# Fitting an antibody to a DUF2019 protein

The surface covered by this antibody Fv belonged to a DUF2019 domain-containing protein from Bacteroidota. It was mostly helical, with hydrophobic side chains scattered among charged ones, and also included short stretches of loop.

Target sequence: MTKITDTAIALSKFEEAAIKHSEATQQGDYKMANSAYAILRKIYAFLKEQSDIQMLSQFLDHPSTGVRLWAATYLLPVSESEGLKVLRQITKEPGIHSLTAKTTVDEWLKGALKL

Starting antibody: VH: QVQLQESGPGLVAPSQSLSITCTVSGFSLAFFGVNWVRQPPGKGLEWLGMIWVSGLTNYNSALKSRLSISKDNSKSQVFLKMNSLHTDDTARYYCARHERFGLKYWGQGTTVTVSS VL: DIVLTQSPASLSASVGETVTITCRASGNIYDKLAWYQQKQGKSPQLLVYYADDLADGVPSRFSGSGSGTQYSLKINSLQPDDFGSYYCQHYSDTSTFGGGTKLEIK

Backbone model:
């Protein structure tokens, strides 16, 4: 069980889990992808409780598209313009995440995105 | 107040290794990554690499085989090591805190001269 | 790897003029571009990030623009304090700087 006990642990685990989620998704490894997603949900819940979601903004230019996607998505409620700018950029980039980014933007703008 | 300070050897002989330490204050290396950038005399800026909060590193592809970046969060220090020095490695070396989309906080830099 | 070509390599201009510096990328960089000012003997200072967002504390006479492979930094109404060197930077899985532009005030 991954324990998230402070923001420093959350940030380090966020980077690791977002990379693993992206790699697992690309490989079709749904068990690893689901495990990484579960960790990301715990991290989001912790950062939200601590009012530290804004600390994810440092990852908005990360070389991993998965890290940028998750950081931008989680930032939408607290930094909408930055989150949307990065998500819209990901929709234009090559790779497996462009459709996910487009869907995330569309669902957010409709008020239907559940975080 | 966010500060970064580079400390290096000043003068190094060719073929030796360079070690530079970046000491940070006003923030934690557990919360922010750090970039390394150099500037040869009279020339432009060259990105060397960076270290993320998790310890993941990325390097300039042309220099990757000679570079190593590491850190010690408890000492608030980031380390740059470069092997097999050439006189072309003479430069001012900077560390800079990683921000979203750019480098806002820079050290003053330290000059390293590679000469026999 | 992406190569950034800045132009001009140097230029001279008078106080009050408007100048434009360009940065051309060898491939699409998706607006992941920053601009820096460096005065002689000093560390670089961030001016613009994500192609057109002005960094905190930077005067509004500076502006960035562009998309795809072509980017520009515009400086309106030059002040004496604006002389120095300017660099563009692309950031992705690696990062690169442009060759720089030296701006001299007449």
């Amino acid at each position: 069980m991954t324990k998230i006990t402070d923001t420093a642990i959350a940030l380090s685990k966020f980077e690791e889990a977002a990379i693993k989620h992206s790699e697992a998704t690309q490989q079709g490894d749904y068990k690893m992808a689901n495990s990484a997603y579960a960790i990301l949900r715990k991290i989001y819940a912790f950062l939200k409780e601590q009012s530290d979601i804004q600390m994810l903004s440092q990852f908005l230019d990360h070389p991993s598209t998965g890290v940028r996607l998750w950081a931008a998505t989680y930032l939408l409620p607290v930094s909408e313009s930055e989150g949307l700018k990065v998500l819209r950029q990901i929709t234009k980039e090559p790779g497996i995440h462009s459709l996910t980014a487009k869907t995330t933007v569309d669902e957010w703008l409709k008020g239907a995105l559940k975080l | 107040q966010v500060q970064l300070q580079e400390s290096g050897p000043g003068l190094v002989a060719p073929s030796q290794s360079l070690s530079i330490t970046c000491t940070v204050s006003g923030f934690s290396l557990a919360f922010f990554g750090v970039n390394w950038v150099r500037q040869p005399p009279g020339k432009g800026l060259e990105w060397l690499g960076m270290i993320w909060v998790s310890g993941l590193t990325n390097y300039n592809s042309a220099l990757k085989s000679r570079l190593s970046i590491s850190k010690d969060n408890s000492k608030s220090q980031v380390f740059l090591k470069m092997n097999s020095l050439h006189t072309d490695d003479t430069a001012r070396y900077y560390c800079a805190r990683h921000e979203r989309f750019g480098l806002k906080y820079w050290g003053q830099g330290t000059t390293v001269t590679v000469s026999s | 790897d992406i190569v950034l070509t800045q132009s001009p390599a140097s230029l001279s201009a008078s106080v009050g003029e408007t100048v434009t510096i360009t940065c051309r990328a060898s491939g699409n960089i998706y607006d992941k571009l920053a601009w820096y000012q460096q005065k002689q003997g000093k560390s670089p200072q961030l001016l613009v990030y994500y192609a057109d967002d002005l960094a905190d504390g930077v005067p509004s006479r500076f502006s960035g623009s562009g998309s795809g492979t072509q980017y520009s930094l515009k400086i309106n109404s030059l002040q004496p304090d604006d002389f120095g060197s300017y660099y563009c930077q692309h950031y992705s899985d690696t990062s690169t700087f442009g060759g720089g532009t030296k701006l001299e005030i007449k």

Antibody residues carry H: (heavy) or L: (light), numbered sequentially along each chain; target residues have no prefix. The heavy chain covered helical residues such as L11, E15, M55 and E82, the light chain lay over K85, Q89 and E93, and both reached the D61–P63 loop.

All structures and binding outcomes here were computed predictions, not measurements. Each mutant was made from the incumbent, the best design so far, and its mutations were carried forward only if it took that place.

## 1. H:F31L and H:S54L

With H:F31L and H:S54L, the modelled interaction became far weaker. H:F31 had rested against T7, A8, L11 and M55, while H:S54 hydrogen-bonded to E15 through both backbone and side chain. Leucine lacks serine's hydroxyl, a plausible cost, but the mutant could not be placed reliably and neither mutation was isolated.

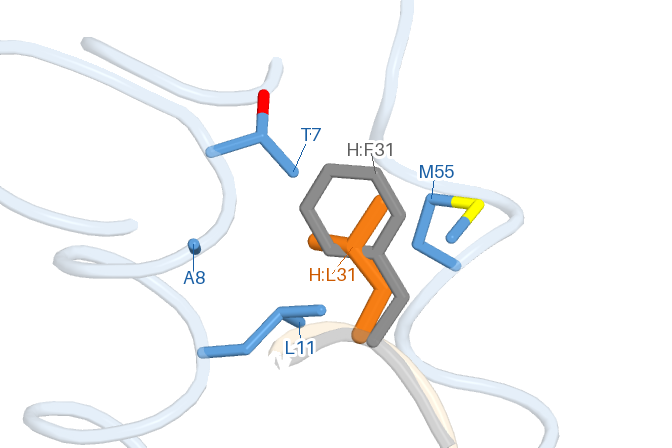
H:F31L near T7, A8, L11 and M55, with the old side chain gray, the new one orange and target residues blue. Dashes in these pictures mark polar contacts in a single prediction; the discussion ignores those that don't recur across predictions.

## 2. L:Y30K and L:D31L

L:Y30K with L:D31L gave a poorer predicted binder. The tyrosine had lain across K92, E93 and P94, whereas lysine only grazed Q89 and E93. The leucine gained packing against Q89, but L:K32 lost its salt bridge to E93. A flexible lysine may have been a poor substitute for a broad ring.

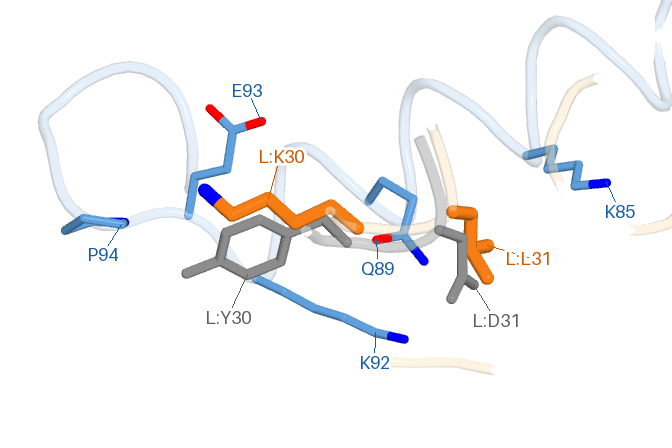
L:Y30K and L:D31L beside Q89, K92, E93 and P94.

## 3. H:H98Y

H:H98Y weakened the modelled interaction. Histidine had hydrogen-bonded to D61; tyrosine bonded to that residue's backbone and touched D61 and P63. Meanwhile H:W52 lost contact with F59, H:F101 with L60 and L:Y91 with D61, suggesting that the larger ring unsettled its neighbours.

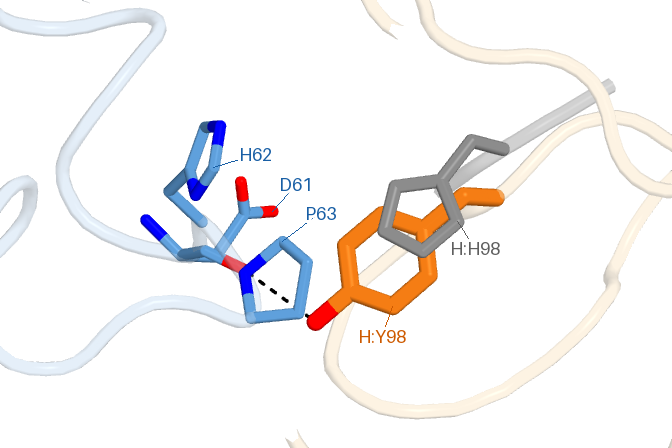
H:H98Y near D61, H62 and P63, with the old binder overlaid on the new pose.

## 4. L:K32R

L:K32R produced a better predicted binder and became the incumbent. The contacts did not explain why: arginine remained near the similarly charged R68, while this model lacked both the E93 salt bridge and the contact between L:Y30 and P94.

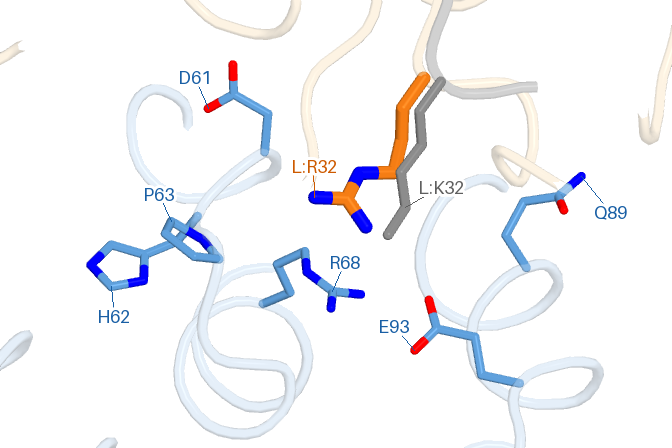
L:K32R with D61, H62, R68 and E93.

## 5. H:K104I

After H:K104I, the modelled interaction was weaker. Neither residue made steady contact with the target, so the effect was presumably indirect. In the light chain, L:D31 lost its hydrogen bond and packing with Q89, and L:Y50 lost a hydrogen bond with K85.

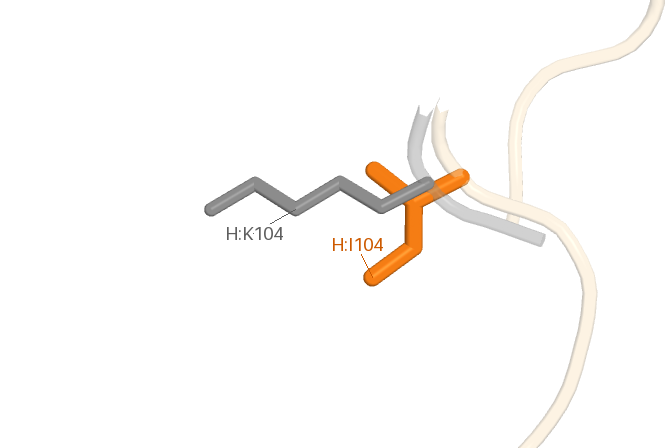
H:K104I, with no target residue close enough to draw.

## 6. H:F31R and H:L103A

Together, H:F31R and H:L103A strengthened the modelled interaction, and both were kept. Arginine preserved phenylalanine's contacts with T7, A8, L11 and M55, probably through its long aliphatic stem, along with the backbone hydrogen bond to Q58. Position H:103 had no steady target contact before or after, leaving the gain unexplained.

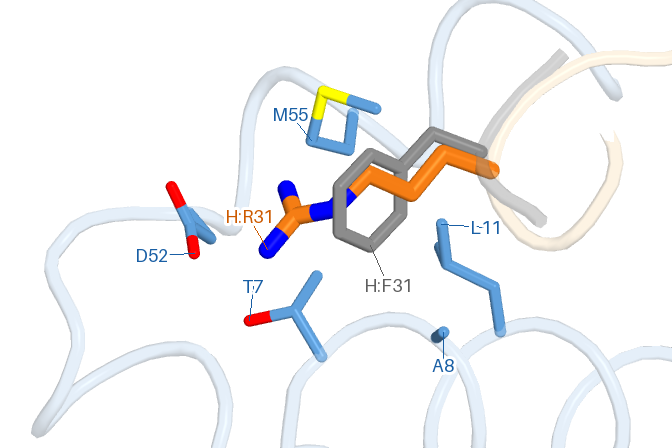
H:F31R among T7, A8, L11, D52 and M55.

## 7. H:S54I and L:Y30F

The mutant carrying H:S54I and L:Y30F was a much poorer predicted binder, with no dependable pose. Each mutation removed a hydroxyl. Serine's had bonded to E15, whereas the tyrosine had only packed against Q89, K92 and E93, making H:S54I the likelier, though unproven, cause.

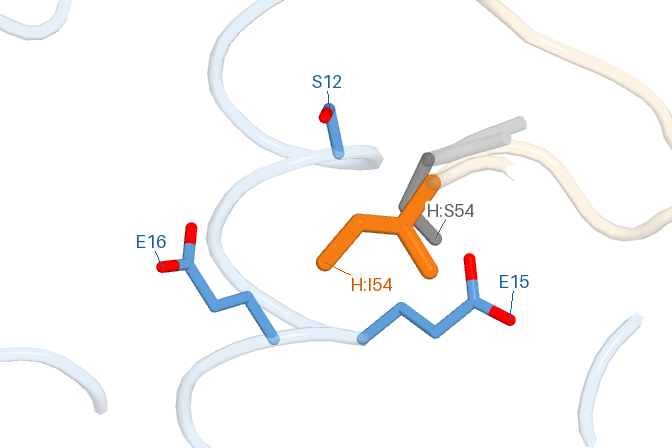
H:S54I beside S12, E15 and E16.

## 8. H:H98Y and H:R100K

Combining H:H98Y with H:R100K made the modelled interaction far weaker. H:H98 had hydrogen-bonded to D61 and H:R100 had formed a salt bridge with E82, but the new arrangement was too uncertain to interpret. H:H98Y had already hurt alone and probably contributed again.

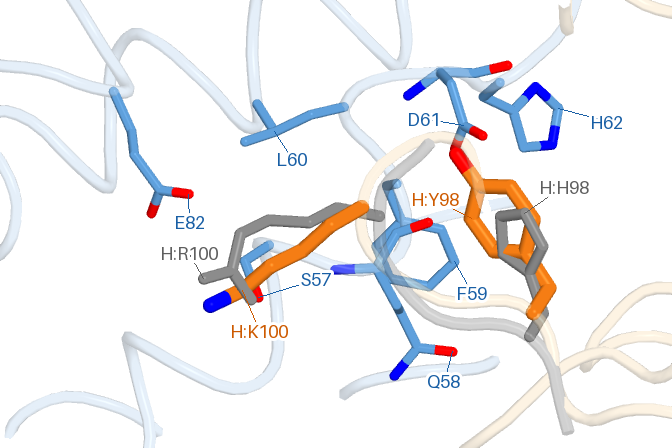
H:H98Y and H:R100K near S57, D61 and E82, with the mutant overlaid on the earlier pose.

## 9. L:R32K and L:D93H

L:R32K and L:D93H yielded a far poorer predicted binder that could not be positioned with confidence. In the incumbent, L:R32 had regained the E93 salt bridge, and L:D93 merely brushed P63. Undoing an earlier gain plausibly cost something, but the histidine's share was unknown.

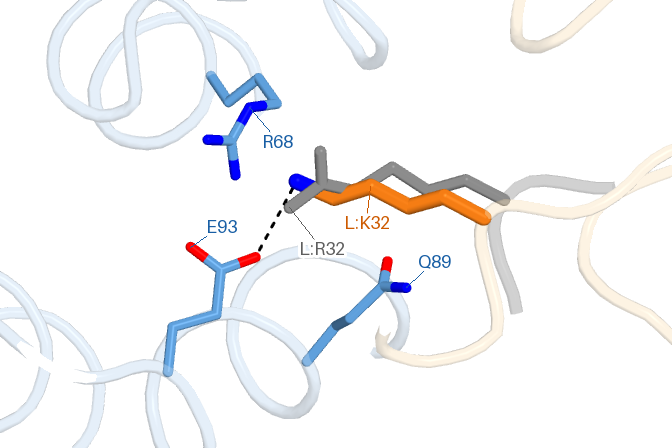
L:R32K near R68, Q89 and E93.

## 10. H:F32N and H:R100K

H:F32N with H:R100K left the modelled interaction about the same, so the incumbent stayed. Asparagine gave up the M55 contact and only skimmed Q58. Lysine retained arginine's packing against S57 and E82 and its E82 salt bridge, suggesting that either positive residue could serve and pointing further to H:H98Y in mutant 8.

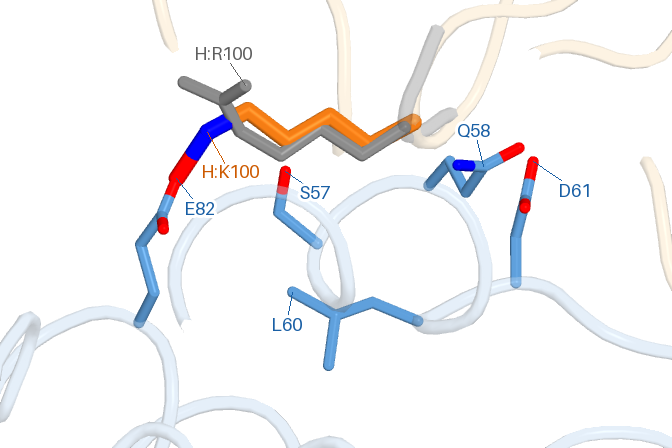
H:R100K beside S57, L60 and E82.

## 11. H:F101G and L:S95A

The modelled interaction grew stronger with H:F101G and L:S95A, giving a new incumbent. Glycine lost the ring's contacts with L60, D61 and V86 but kept the backbone hydrogen bond to D61. H:G102 now bonded to D61 too, and L:Y50 reached L60 and E82, although light-chain hydrogen bonds to Q89 and K85 disappeared. Removing the ring may have made room for L:Y50. L:S95A, despite lacking steady target contact, could also have contributed.

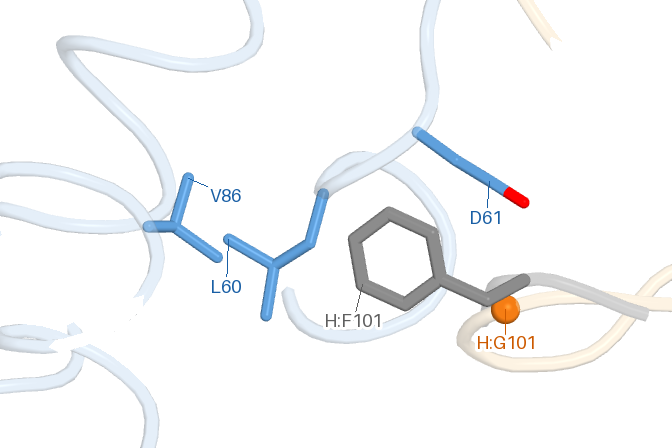
H:F101G next to L60, D61 and V86.

## 12. H:F32Y

H:F32Y made essentially no difference to predicted binding and was not kept. Either ring leaned on M55. The hydrogen bond from H:G102 to D61 vanished without evident cost, suggesting that it mattered little.

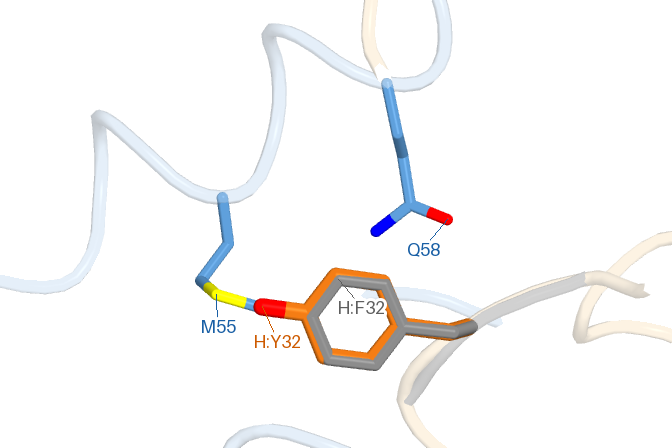
H:F32Y beside M55 and Q58.

## 13. H:W52L

H:W52L sharply weakened the modelled interaction. Tryptophan had spanned E15, F59, H62 and P63, while leucine reached only E15 and H62. L:Y50 also lost its E82 contact, and H:G102 its D61 bond. The broad indole apparently bridged helices and loop in a way that leucine could not.

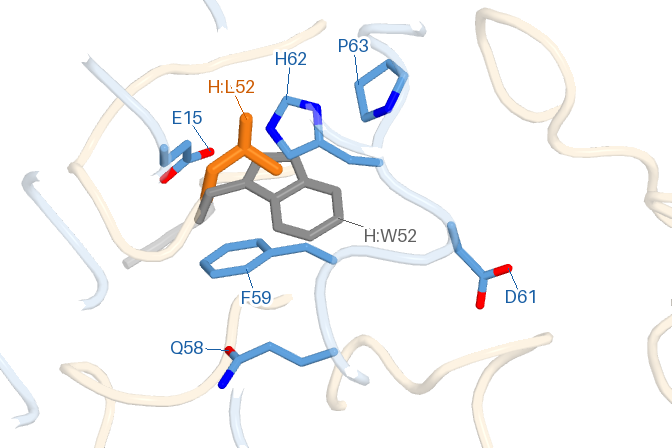
H:W52L among E15, F59, H62 and P63.

## 14. H:R100Y and L:Y30T

A poorer predicted binder resulted from H:R100Y and L:Y30T. The new tyrosine touched L60 and E82 but, being uncharged, could not keep the salt bridge. Threonine lost the packing against K92 and E93 and scarcely reached Q89. Either loss could have accounted for the decline.

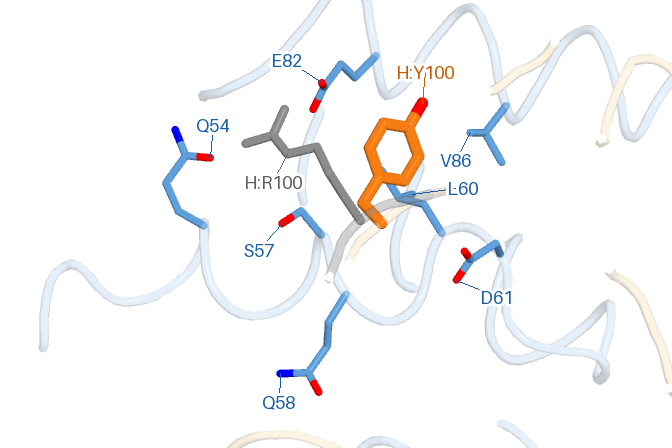
H:R100Y near S57, L60 and E82.

## 15. H:R100S and L:D52Y

H:R100S and L:D52Y left the modelled interaction weaker. Serine hydrogen-bonded to the S57 backbone but surrendered the E82 salt bridge, while tyrosine lost aspartate's bridge to K85 and found no steady contact. Charge pairing probably mattered at one or both sites.

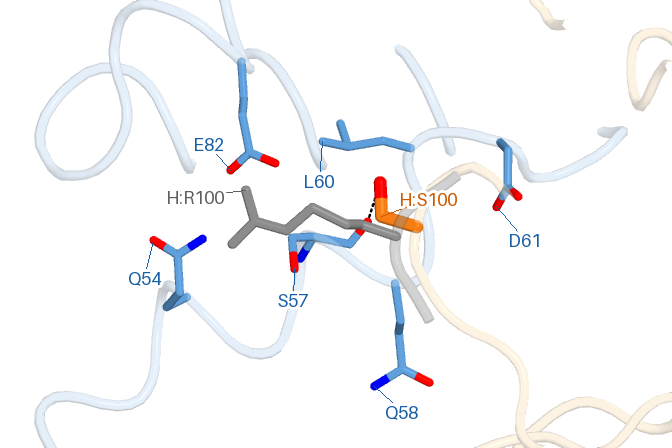
H:R100S with S57, Q58 and E82.

## 16. H:S54T

H:S54T alone gave a much poorer predicted binder. Threonine kept the side-chain hydrogen bond to E15 but lost the backbone one, along with packing against E16. Its extra methyl group may have prevented a close approach, consistent with the outcomes of the mutants carrying leucine or isoleucine here.

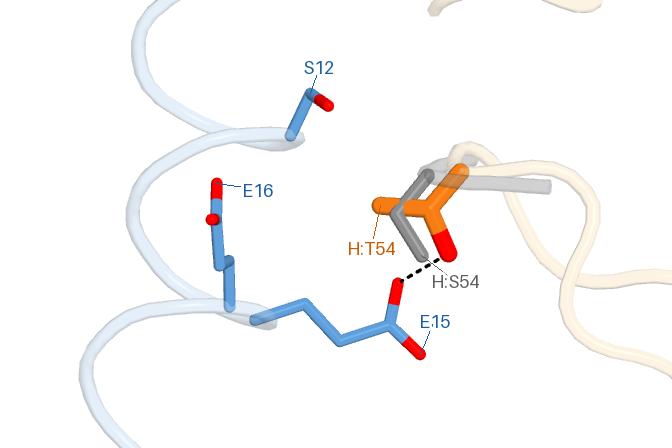
H:S54T beside S12, E15 and E16.

## 17. H:K104I and L:S92G

Pairing H:K104I with L:S92G strengthened the modelled interaction, and this mutant became the incumbent. Position H:104 still lacked steady contact, and L:92 still just grazed P63. However, L:R32 traded its E93 salt bridge for hydrogen bonds to the backbone of D61 and H62, while H:G101 and H:G102 lost theirs to D61. Glycine may have allowed this rearrangement. H:K104I had hurt alone, but in a different incumbent, so credit could not be assigned.

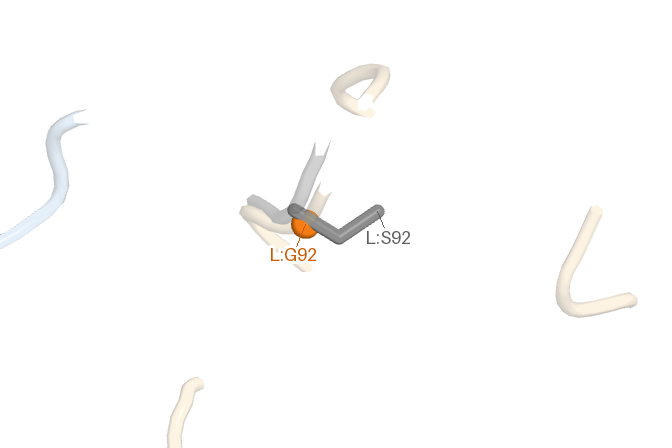
L:S92G, with no target residue near enough to show.

## What the predictions favored

Mutant 17 was the best overall, a far better predicted binder than the starting antibody, with a confidently modelled interface. It carried H:F31R, H:F101G, H:L103A, H:K104I, L:K32R, L:S92G and L:S95A.

Final antibody: VH: QVQLQESGPGLVAPSQSLSITCTVSGFSLARFGVNWVRQPPGKGLEWLGMIWVSGLTNYNSALKSRLSISKDNSKSQVFLKMNSLHTDDTARYYCARHERGGAIYWGQGTTVTVSS VL: DIVLTQSPASLSASVGETVTITCRASGNIYDRLAWYQQKQGKSPQLLVYYADDLADGVPSRFSGSGSGTQYSLKINSLQPDDFGSYYCQHYGDTATFGGGTKLEIK

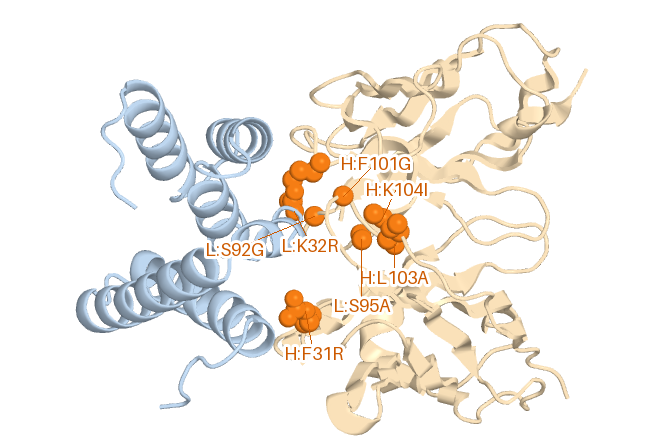
The final complex, with the target pale blue, the binder pale orange and side chains that differ from the start as orange spheres.

The clearest preferences came from single mutations. The predictions favored a small serine at H:54 hydrogen-bonding to E15, a broad tryptophan at H:52 across F59, H62 and P63, histidine over tyrosine at H:98 beside D61, and arginine over lysine at L:32.

Paired mutations pointed, less firmly, to a positive side chain at H:100 facing E82, an acidic one at L:52 joining L:D53 at K85, and tyrosine at L:30 over K92 and E93. They also favored glycine at H:101 and L:92, with L:Y50 covering L60 and V86. Position H:31 accepted phenylalanine or arginine, and H:32 tolerated both tyrosine and asparagine.

Above all, the predictions argued against adding bulk at H:54 or H:98 and against shrinking H:W52, and more tentatively against losing the L:Y30 ring or the charged partners of E82 and K85.